# Tuning a nanobody against Mini-ribonuclease 3

The target is Mini-ribonuclease 3 from Bacillota: METRMIPPLALAYIGDSVYELYIREKLLLSGVTNVRRLHGKAVGYVKAKAQAEGLRRIMDILTEEELNVVKRGRNAKSYTVPKNADVQDYRHATGLEALIGYLYLKGDTDRLMFLMEQLISNIDDEKKGE

The starting nanobody is: QVKLEESGGGSVQAGGSLRLSCAASGHTISSVIAGWFRQVPGKEREGVARILQKYDSTWYADSVRDRFTISQDNAKNTVYLQMNSLKLEDTAIYYCTLALRLSPGSLVYEYVWGQGTQVTVSS

Co-folded model of the target and the binder:
């Protein structure tokens, strides 16, 4: 399957799951083993505002190809925006998720992991905050 | 067994330069993420720079961007950090790292750490 042919909302659908898995695994390995706490902390990292902030941190290191995927995801039409979400944050989050899904499906997992590490700045500190 | 040995630390006046080296053994660095972290006593370790040479990917913390340069020599299996225009706030213990996959299917890294090398910047 050619990943460039996959619609951006479908890429974001996959990327949402990949990013959530990454965050949950990272939190678990940092020492957060209570499932209720794990869920609560994970929501803080995967919500639209956090993803939009993360995307801004990596914009300068994206390739032209990667930037095009982000733009496709941001510009994909969605008639449904979560009640408490900023529209720009939601669009940026969709762009980030499309990029994550793209790299995952393309098989560029080392590049994907490099970028995901830059999306978060303090996840390893969650253990200390307990 | 993976080992990282840092060298090149020391004392320097503000505005000066240092070059840190990190020789890796037990694993090649050509296709993994290498990086530098630093720690001021009593504070959290913070990322300074990372490189994934296979994809021409580098990342720098905002506090060091345009002053520090990370590079690597695959033939020598060595990672470098060139530190120019050093400031008092760059004083820290600098650690070399390799980020290795936790397991073959994981999207999460396990970090291998060097022993650290002290950098002291004085006015």
């Amino acid at each position: 399957m050619e990943t460039r042919m996959i619609p951006p909302l479908a890429l974001a659908y996959i990327g949402d799951s990949v990013y959530e898995l990454y965050i949950r695994e990272k939190l678990l390995l940092s020492g957060v083993t209570n499932v209720r706490r794990l869920h609560g902390k994970a929501v803080g990292y995967v919500k639209a505002k956090a993803q939009a902030e993360g995307l801004r941190r990596i914009m300068d290191i994206l390739t032209e190809e990667e930037l095009n995927v982000v733009k496709r995801g941001r510009n994909a039409k969605s008639y449904t925006v979560p009640k408490n979400a900023d529209v720009q944050d939601y669009r940026h989050a969709t762009g980030l998720e499309a990029l994550i899904g793209y790299l995952y499906l393309k098989g560029d997992t080392d590049r994907l992991m490099f970028l995901m590490e830059q999306l978060i700045s303090n996840i390893d500190d969650e253990k200390k905050g307990e | 067994q993976v080992k990282l040995e840092e060298s090149g630390g020391g004392s320097v006046q503000a505005g000066g330069s240092l070059r840190l080296s990190c020789a890796a053994s037990g694993h090649t660095i050509s296709s993994v993420i290498a990086g530098w972290f630093r720690q001021v006593p009593g504070k959290e370790r913070e990322g300074v720079a990372r490189i994934l040479q296979k994809y021409d990917s580098t990342w720098y913390a905002d506090s060091v961007r345009d002053r520090f340069t990370i590079s690597q020599d695959n033939a020598k299996n060595t990672v470098y950090l060139q530190m120019n225009s050093l400031k008092l706030e760059d004083t820290a213990i600098y650690y070399c790292t390799l980020a290795l996959r936790l397991s073959p299917g994981s999207l999460v890294y396990e970090y291998v750490w060097g022993q650290g090398t002290q950098v002291t910047v004085s006015s």

The site is mostly helical. Target Tyr22, Leu29, Met113, Phe114 and Met116 offer hydrophobic surface, among polar residues such as Glu25, Asp108, Asp110, Arg111, Glu117 and Gln118. The nanobody starts with CDR2 around target Phe114 and CDR3 spanning target Met113 and Tyr22.

Numbering runs sequentially along each chain, not by an antibody scheme. All structures here are modeled, so read every effect on binding as a prediction rather than a measurement.

## R101K and L102N

In CDR3, Arg101 forms a salt bridge with target Asp110 and lies against Met113, while its neighbor Leu102 contacts target Leu29. Mutating both leaves predicted binding about the same, so the starting sequence remains the working design.

Lys101 keeps both of arginine's contacts, Asn102 only grazes target Leu29, and binder Lys54 gains a salt bridge to target Asp110. Either the leucine contact matters little or the other changes offset its loss.

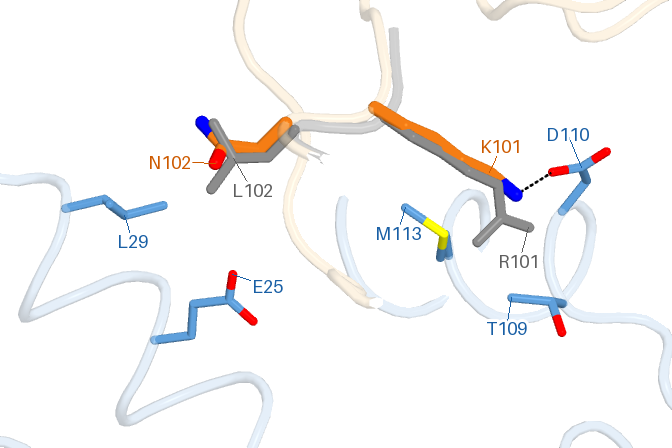
R101K and L102N, with old side chains in gray, new ones in orange, and target residues including Leu29, Asp110 and Met113 in blue. The close-ups each come from a single predicted structure, whose polar contacts are dashed; the description keeps to bonds found in a majority of the models.

## W59N

Trp59 in CDR2 rests against target Phe114 and Gln118. With asparagine there, predicted binding is weaker. The variant cannot be placed reliably, but a small amide probably cannot cover the surface that an indole ring does.

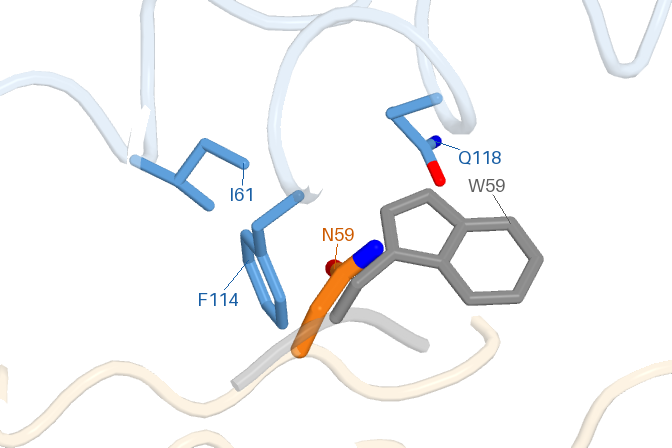
W59N beside target Ile61, Phe114 and Gln118.

## L52Y

Leu52, also in CDR2, sits against target Asp110 and Phe114. The tyrosine variant scores far below the working design. No trustworthy pose emerges, so it is only an inference that the larger, rigid ring crowds this spot.

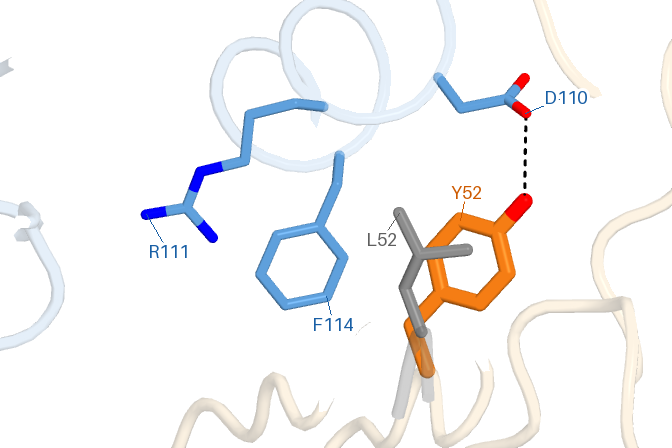
L52Y with target Asp110, Arg111 and Phe114.

## S57T

CDR2's Ser57 hydrogen-bonds to target Arg111 and touches Phe114. The predicted effect of threonine is negative. Its contacts are uncertain, but since it retains a hydroxyl, the added methyl group may be hard to accommodate.

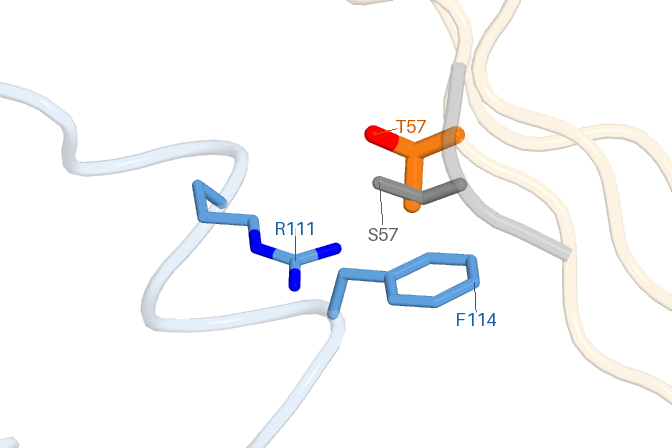
S57T next to target Arg111 and Phe114.

## A34V and L107F

Ala34 in CDR1 has no consistent target contact, whereas Leu107 in CDR3 nestles among target Tyr22, Met113 and Met116. Together, the mutations weaken predicted binding.

Val34 stays off the target. Phe107 keeps leucine's partners, adds target Val18, Leu21 and Tyr104, and makes a backbone hydrogen bond to target Glu25. These extra contacts do not explain the decline. The ring might fit awkwardly, or valine might disturb the nanobody's own packing.

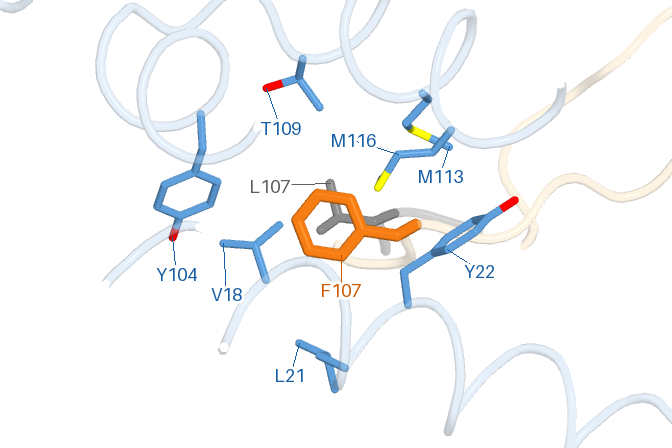
L107F among target residues including Tyr22, Tyr104, Met113 and Met116.

## Y55F and Y109F

Tyr55 in CDR2 contacts target Asp108 and Arg111, and Tyr109 in CDR3 contacts target Met113 and Glu117. Stripped of both hydroxyls, the variant scores below the working design and has no dependable pose. Both rings start beside charged groups, where a hydroxyl could be useful, but either mutation could be responsible.

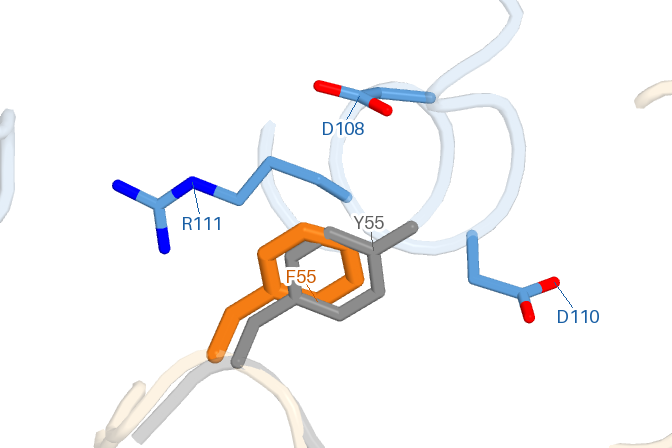
Y55F near target Asp108, Asp110 and Arg111.

## T58I

Thr58 in CDR2 only brushes target Ile61 and Phe114. Isoleucine has an essentially neutral predicted effect and is not kept. It makes the same marginal contacts, which may be why little changes.

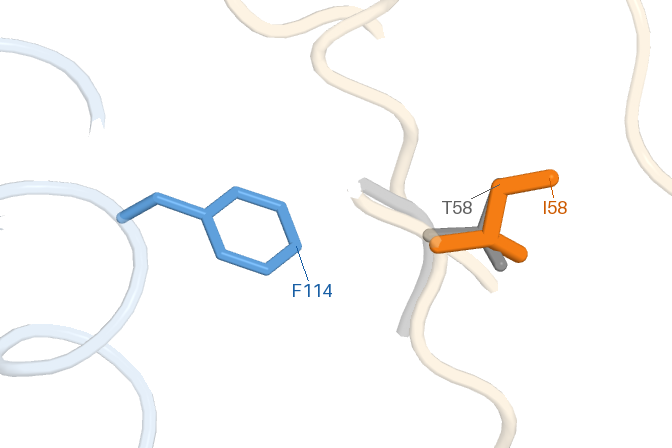
T58I and target Phe114.

## T58L and G105Y

Here the lightly contacting Thr58 becomes leucine, and CDR3's Gly105, which has no stable target partner, becomes tyrosine. Predicted binding is stronger, and this variant becomes the working design.

The contacts offer no clear reason. Leu58 still just skims target Ile61 and Phe114, Tyr105 finds no lasting partner, and binder Leu102 loses its contact with target Leu29. An effect on loop shape is possible, but neither mutation can be credited alone.

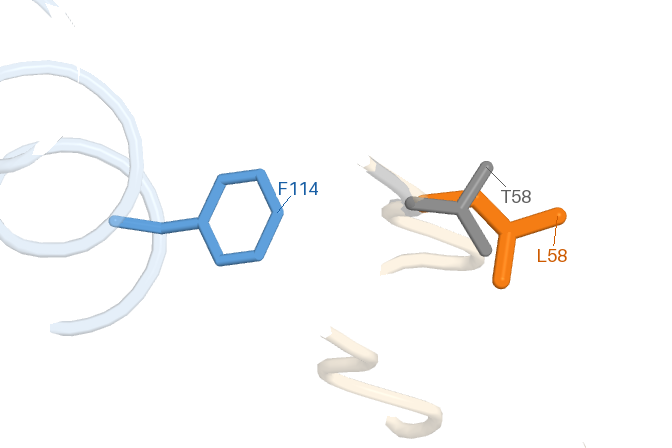
T58L and target Phe114.

## I51W and W59Q

Within CDR2, Ile51 hardly reaches target Phe114, while Trp59 leans on target Phe114 and Gln118. The predicted effect of this pair is strongly negative, and the model cannot settle on a pose. Losing the ring at 59 probably hurts, as with W59N, and extra bulk at 51 may distort the loop's base.

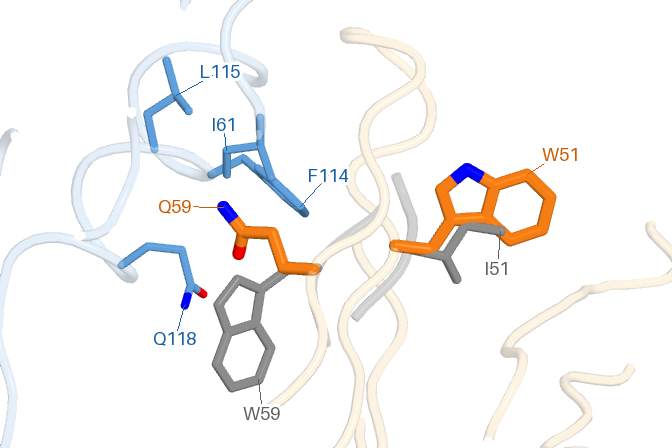
W59Q and I51W laid onto the earlier design's pose, with target Ile61, Phe114, Leu115 and Gln118.

## L52S

This mutation shortens Leu52, the CDR2 residue against target Asp110 and Phe114. Predicted binding weakens.

Ser52 retains only the Phe114 contact. Binder Tyr55 also lets go of target Asp108, and binder Trp59 of target Phe114, despite gains elsewhere such as a salt bridge from binder Lys54 to target Asp110. Taken with L52Y, this suggests that a medium-sized aliphatic side chain helps seat CDR2.

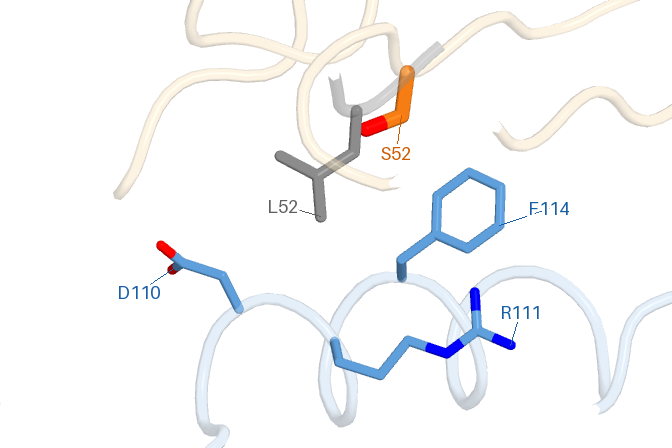
L52S with target Asp110, Arg111 and Phe114.

## R101M and Y109R

In the working design's CDR3, Arg101 touches target Met113, and Tyr109 touches target Met113 and Glu117. The double variant scores about level, so it is not carried forward.

Met101 has no persistent target contact, but Arg109 forms a salt bridge with target Asp110 and lies against Met113, which binder Ile33 now reaches too. The new arginine may make up for the one removed.

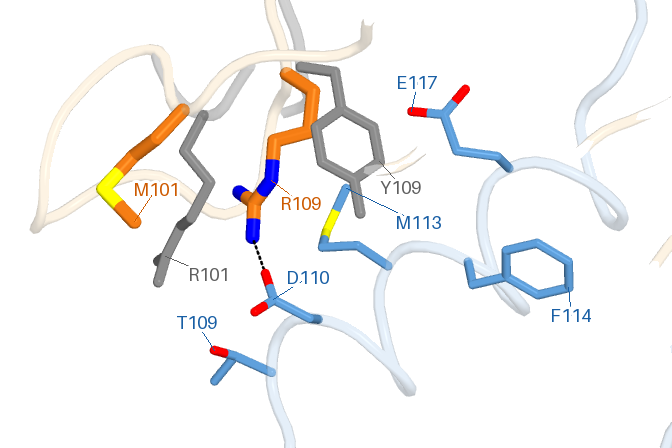
Y109R and R101M near target residues including Asp110, Met113 and Glu117.

## W59E

Glutamate replaces the CDR2 tryptophan that covers target Phe114 and Gln118. The result scores below the working design.

Glu59 touches and hydrogen-bonds to target Gln118 but misses Phe114. Contacts appear elsewhere, including a hydrogen bond from binder Arg50 to the target Phe114 backbone. Every replacement tried at 59 is smaller and more polar, so the broad ring is plausibly what counts.

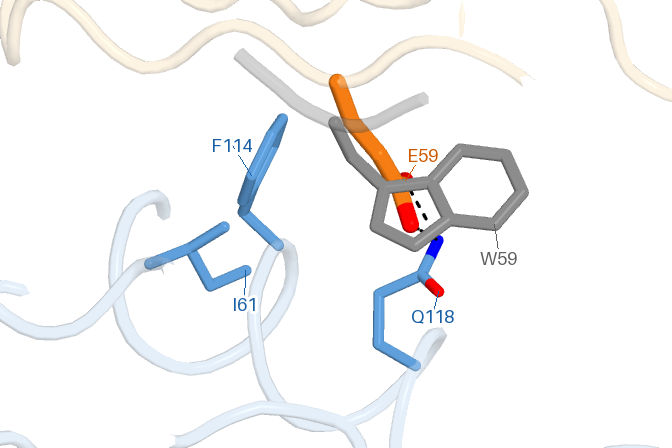
W59E beside target Ile61, Phe114 and Gln118.

## L107T

CDR3's Leu107 currently lies against target Tyr22 and Met116. Threonine has a negative predicted effect.

Thr107 instead contacts target Leu21 and hydrogen-bonds to Glu25 through both backbone and side chain. Binder Tyr109 gains a hydrogen bond to target Asp110, but binder Arg101 and Val108 lose target Met113 and Leu29, respectively. Polar bonds seem a poor trade for hydrophobic packing here, perhaps because water already satisfies those groups.

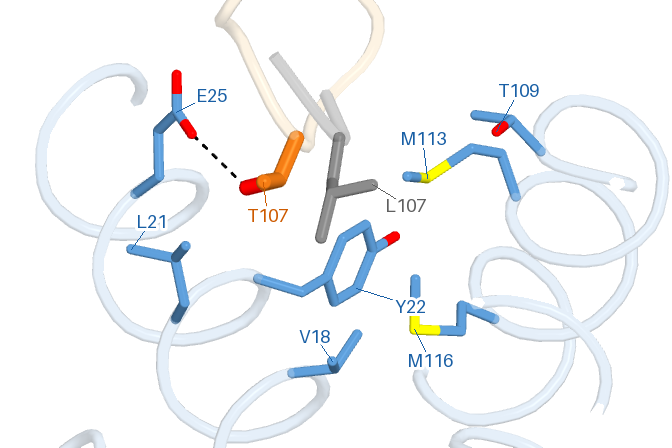
L107T among target residues including Leu21, Tyr22, Glu25 and Met116.

## R101Y

Arg101, resting on target Met113 from CDR3, now becomes tyrosine. Predicted binding is weaker.

Tyr101 makes only glancing contact with target Thr109, and binder Leu107 trades target Met116 for Leu21, Glu25 and Met113. Both neutral variants involving position 101 keep a positive charge near target Asp110, through Lys101 or Arg109. This one supplies no replacement charge, which may explain the difference.

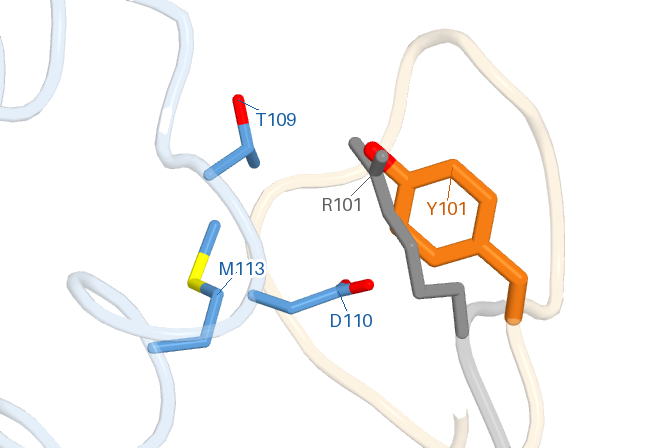
R101Y near target Thr109, Asp110 and Met113.

## I33S

Ile33 in CDR1 presses against target Phe114. The serine variant scores above the working design and takes its place.

Ser33 scarcely meets Phe114, but new packing appears between binder Arg50 and target Gln118, binder Tyr55 and target Asp110, and binder Leu107 and target Met113. Meanwhile, Tyr55 loses its hydrogen bond to target Asp108, and binder Leu107 and Val108 release target Tyr22 and Leu29. A smaller residue may let the surrounding loops settle more comfortably.

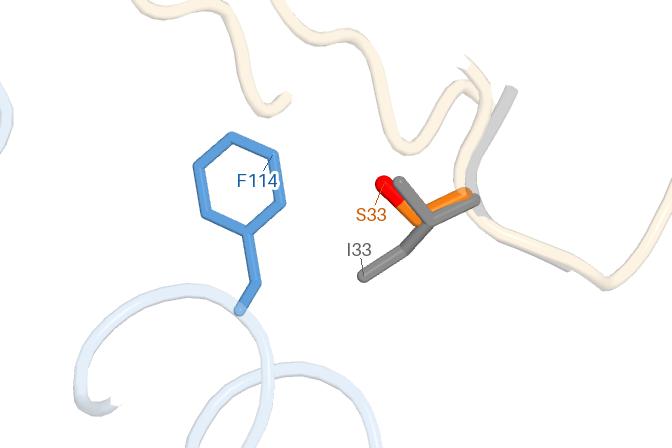
I33S beside target Phe114.

## Y109P

Tyr109 in CDR3 contacts target Met113 and Glu117 and, in this working design, hydrogen-bonds to the target Phe114 backbone. The predicted effect of proline is positive, and the mutation is kept.

Pro109 gives up that hydrogen bond but preserves both packing contacts. Binder Arg101 gains a hydrogen bond to target Thr109, and binder Leu107 reaches target Tyr104. Binder Tyr55 recovers its bond to target Asp108 while leaving Asp110. Proline restricts the backbone, so it may hold CDR3 in a shape that suits the site.

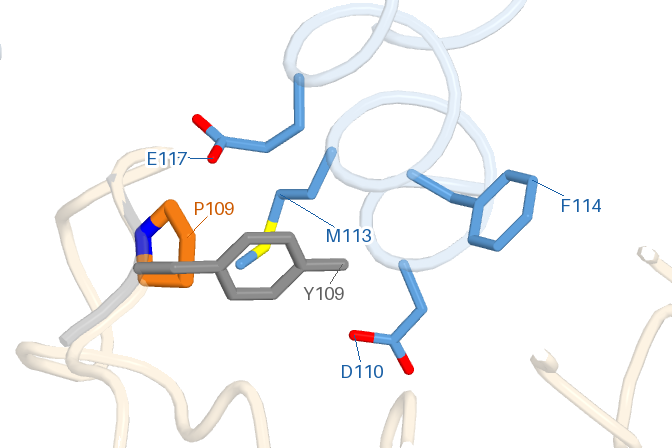
Y109P with target Asp110, Met113, Phe114 and Glu117.

## The design with I33S, T58L, G105Y and Y109P

The best design overall carries these four mutations, scores far above the start and has a confidently modeled interface.

Its sequence is: QVKLEESGGGSVQAGGSLRLSCAASGHTISSVSAGWFRQVPGKEREGVARILQKYDSLWYADSVRDRFTISQDNAKNTVYLQMNSLKLEDTAIYYCTLALRLSPYSLVPEYVWGQGTQVTVSS

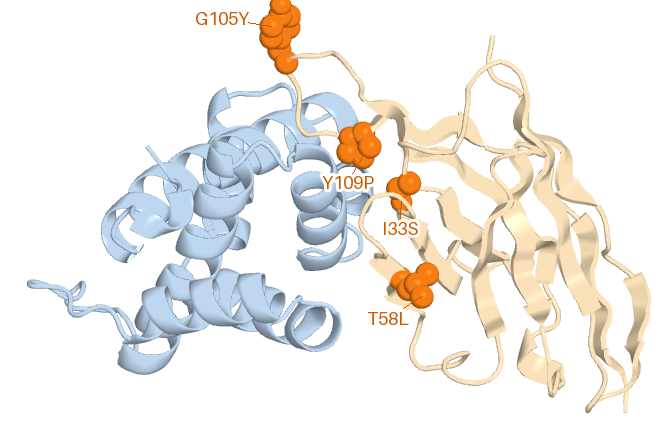
The whole final complex, with the target in pale blue, the binder in pale orange and the side chains changed from the start as orange spheres.

## What this target wants from a binder

In CDR2, the predictions favor a close fit around target Phe114 and Gln118. That means a medium-sized hydrophobe at binder position 52, a small serine at 57 bonding to target Arg111, and a broad tryptophan at 59. Binder Arg50 and Tyr55 add hydrogen bonds to target Gln118 and Asp108. Nearby in CDR1, serine is preferred to isoleucine at 33.

In CDR3, they favor leucine at 107 against target Met113 and Met116, proline at 109, and probably a positive charge near target Asp110, supplied here by Arg101. Binder Val108 rests on the helix bearing target Tyr22, while binder Ser106 and Tyr111 hydrogen-bond to target Glu25 and Glu117, though no variant tests these three. Binder Leu58 and Tyr105 are supported only as a pair.

The predictions argue against tyrosine or serine at 52, branching at 57, smaller polar residues at 59, tyrosine at 101 and threonine at 107. Be wary of adding contacts for their own sake: on this surface, a variant can touch more of the target and still have weaker predicted binding.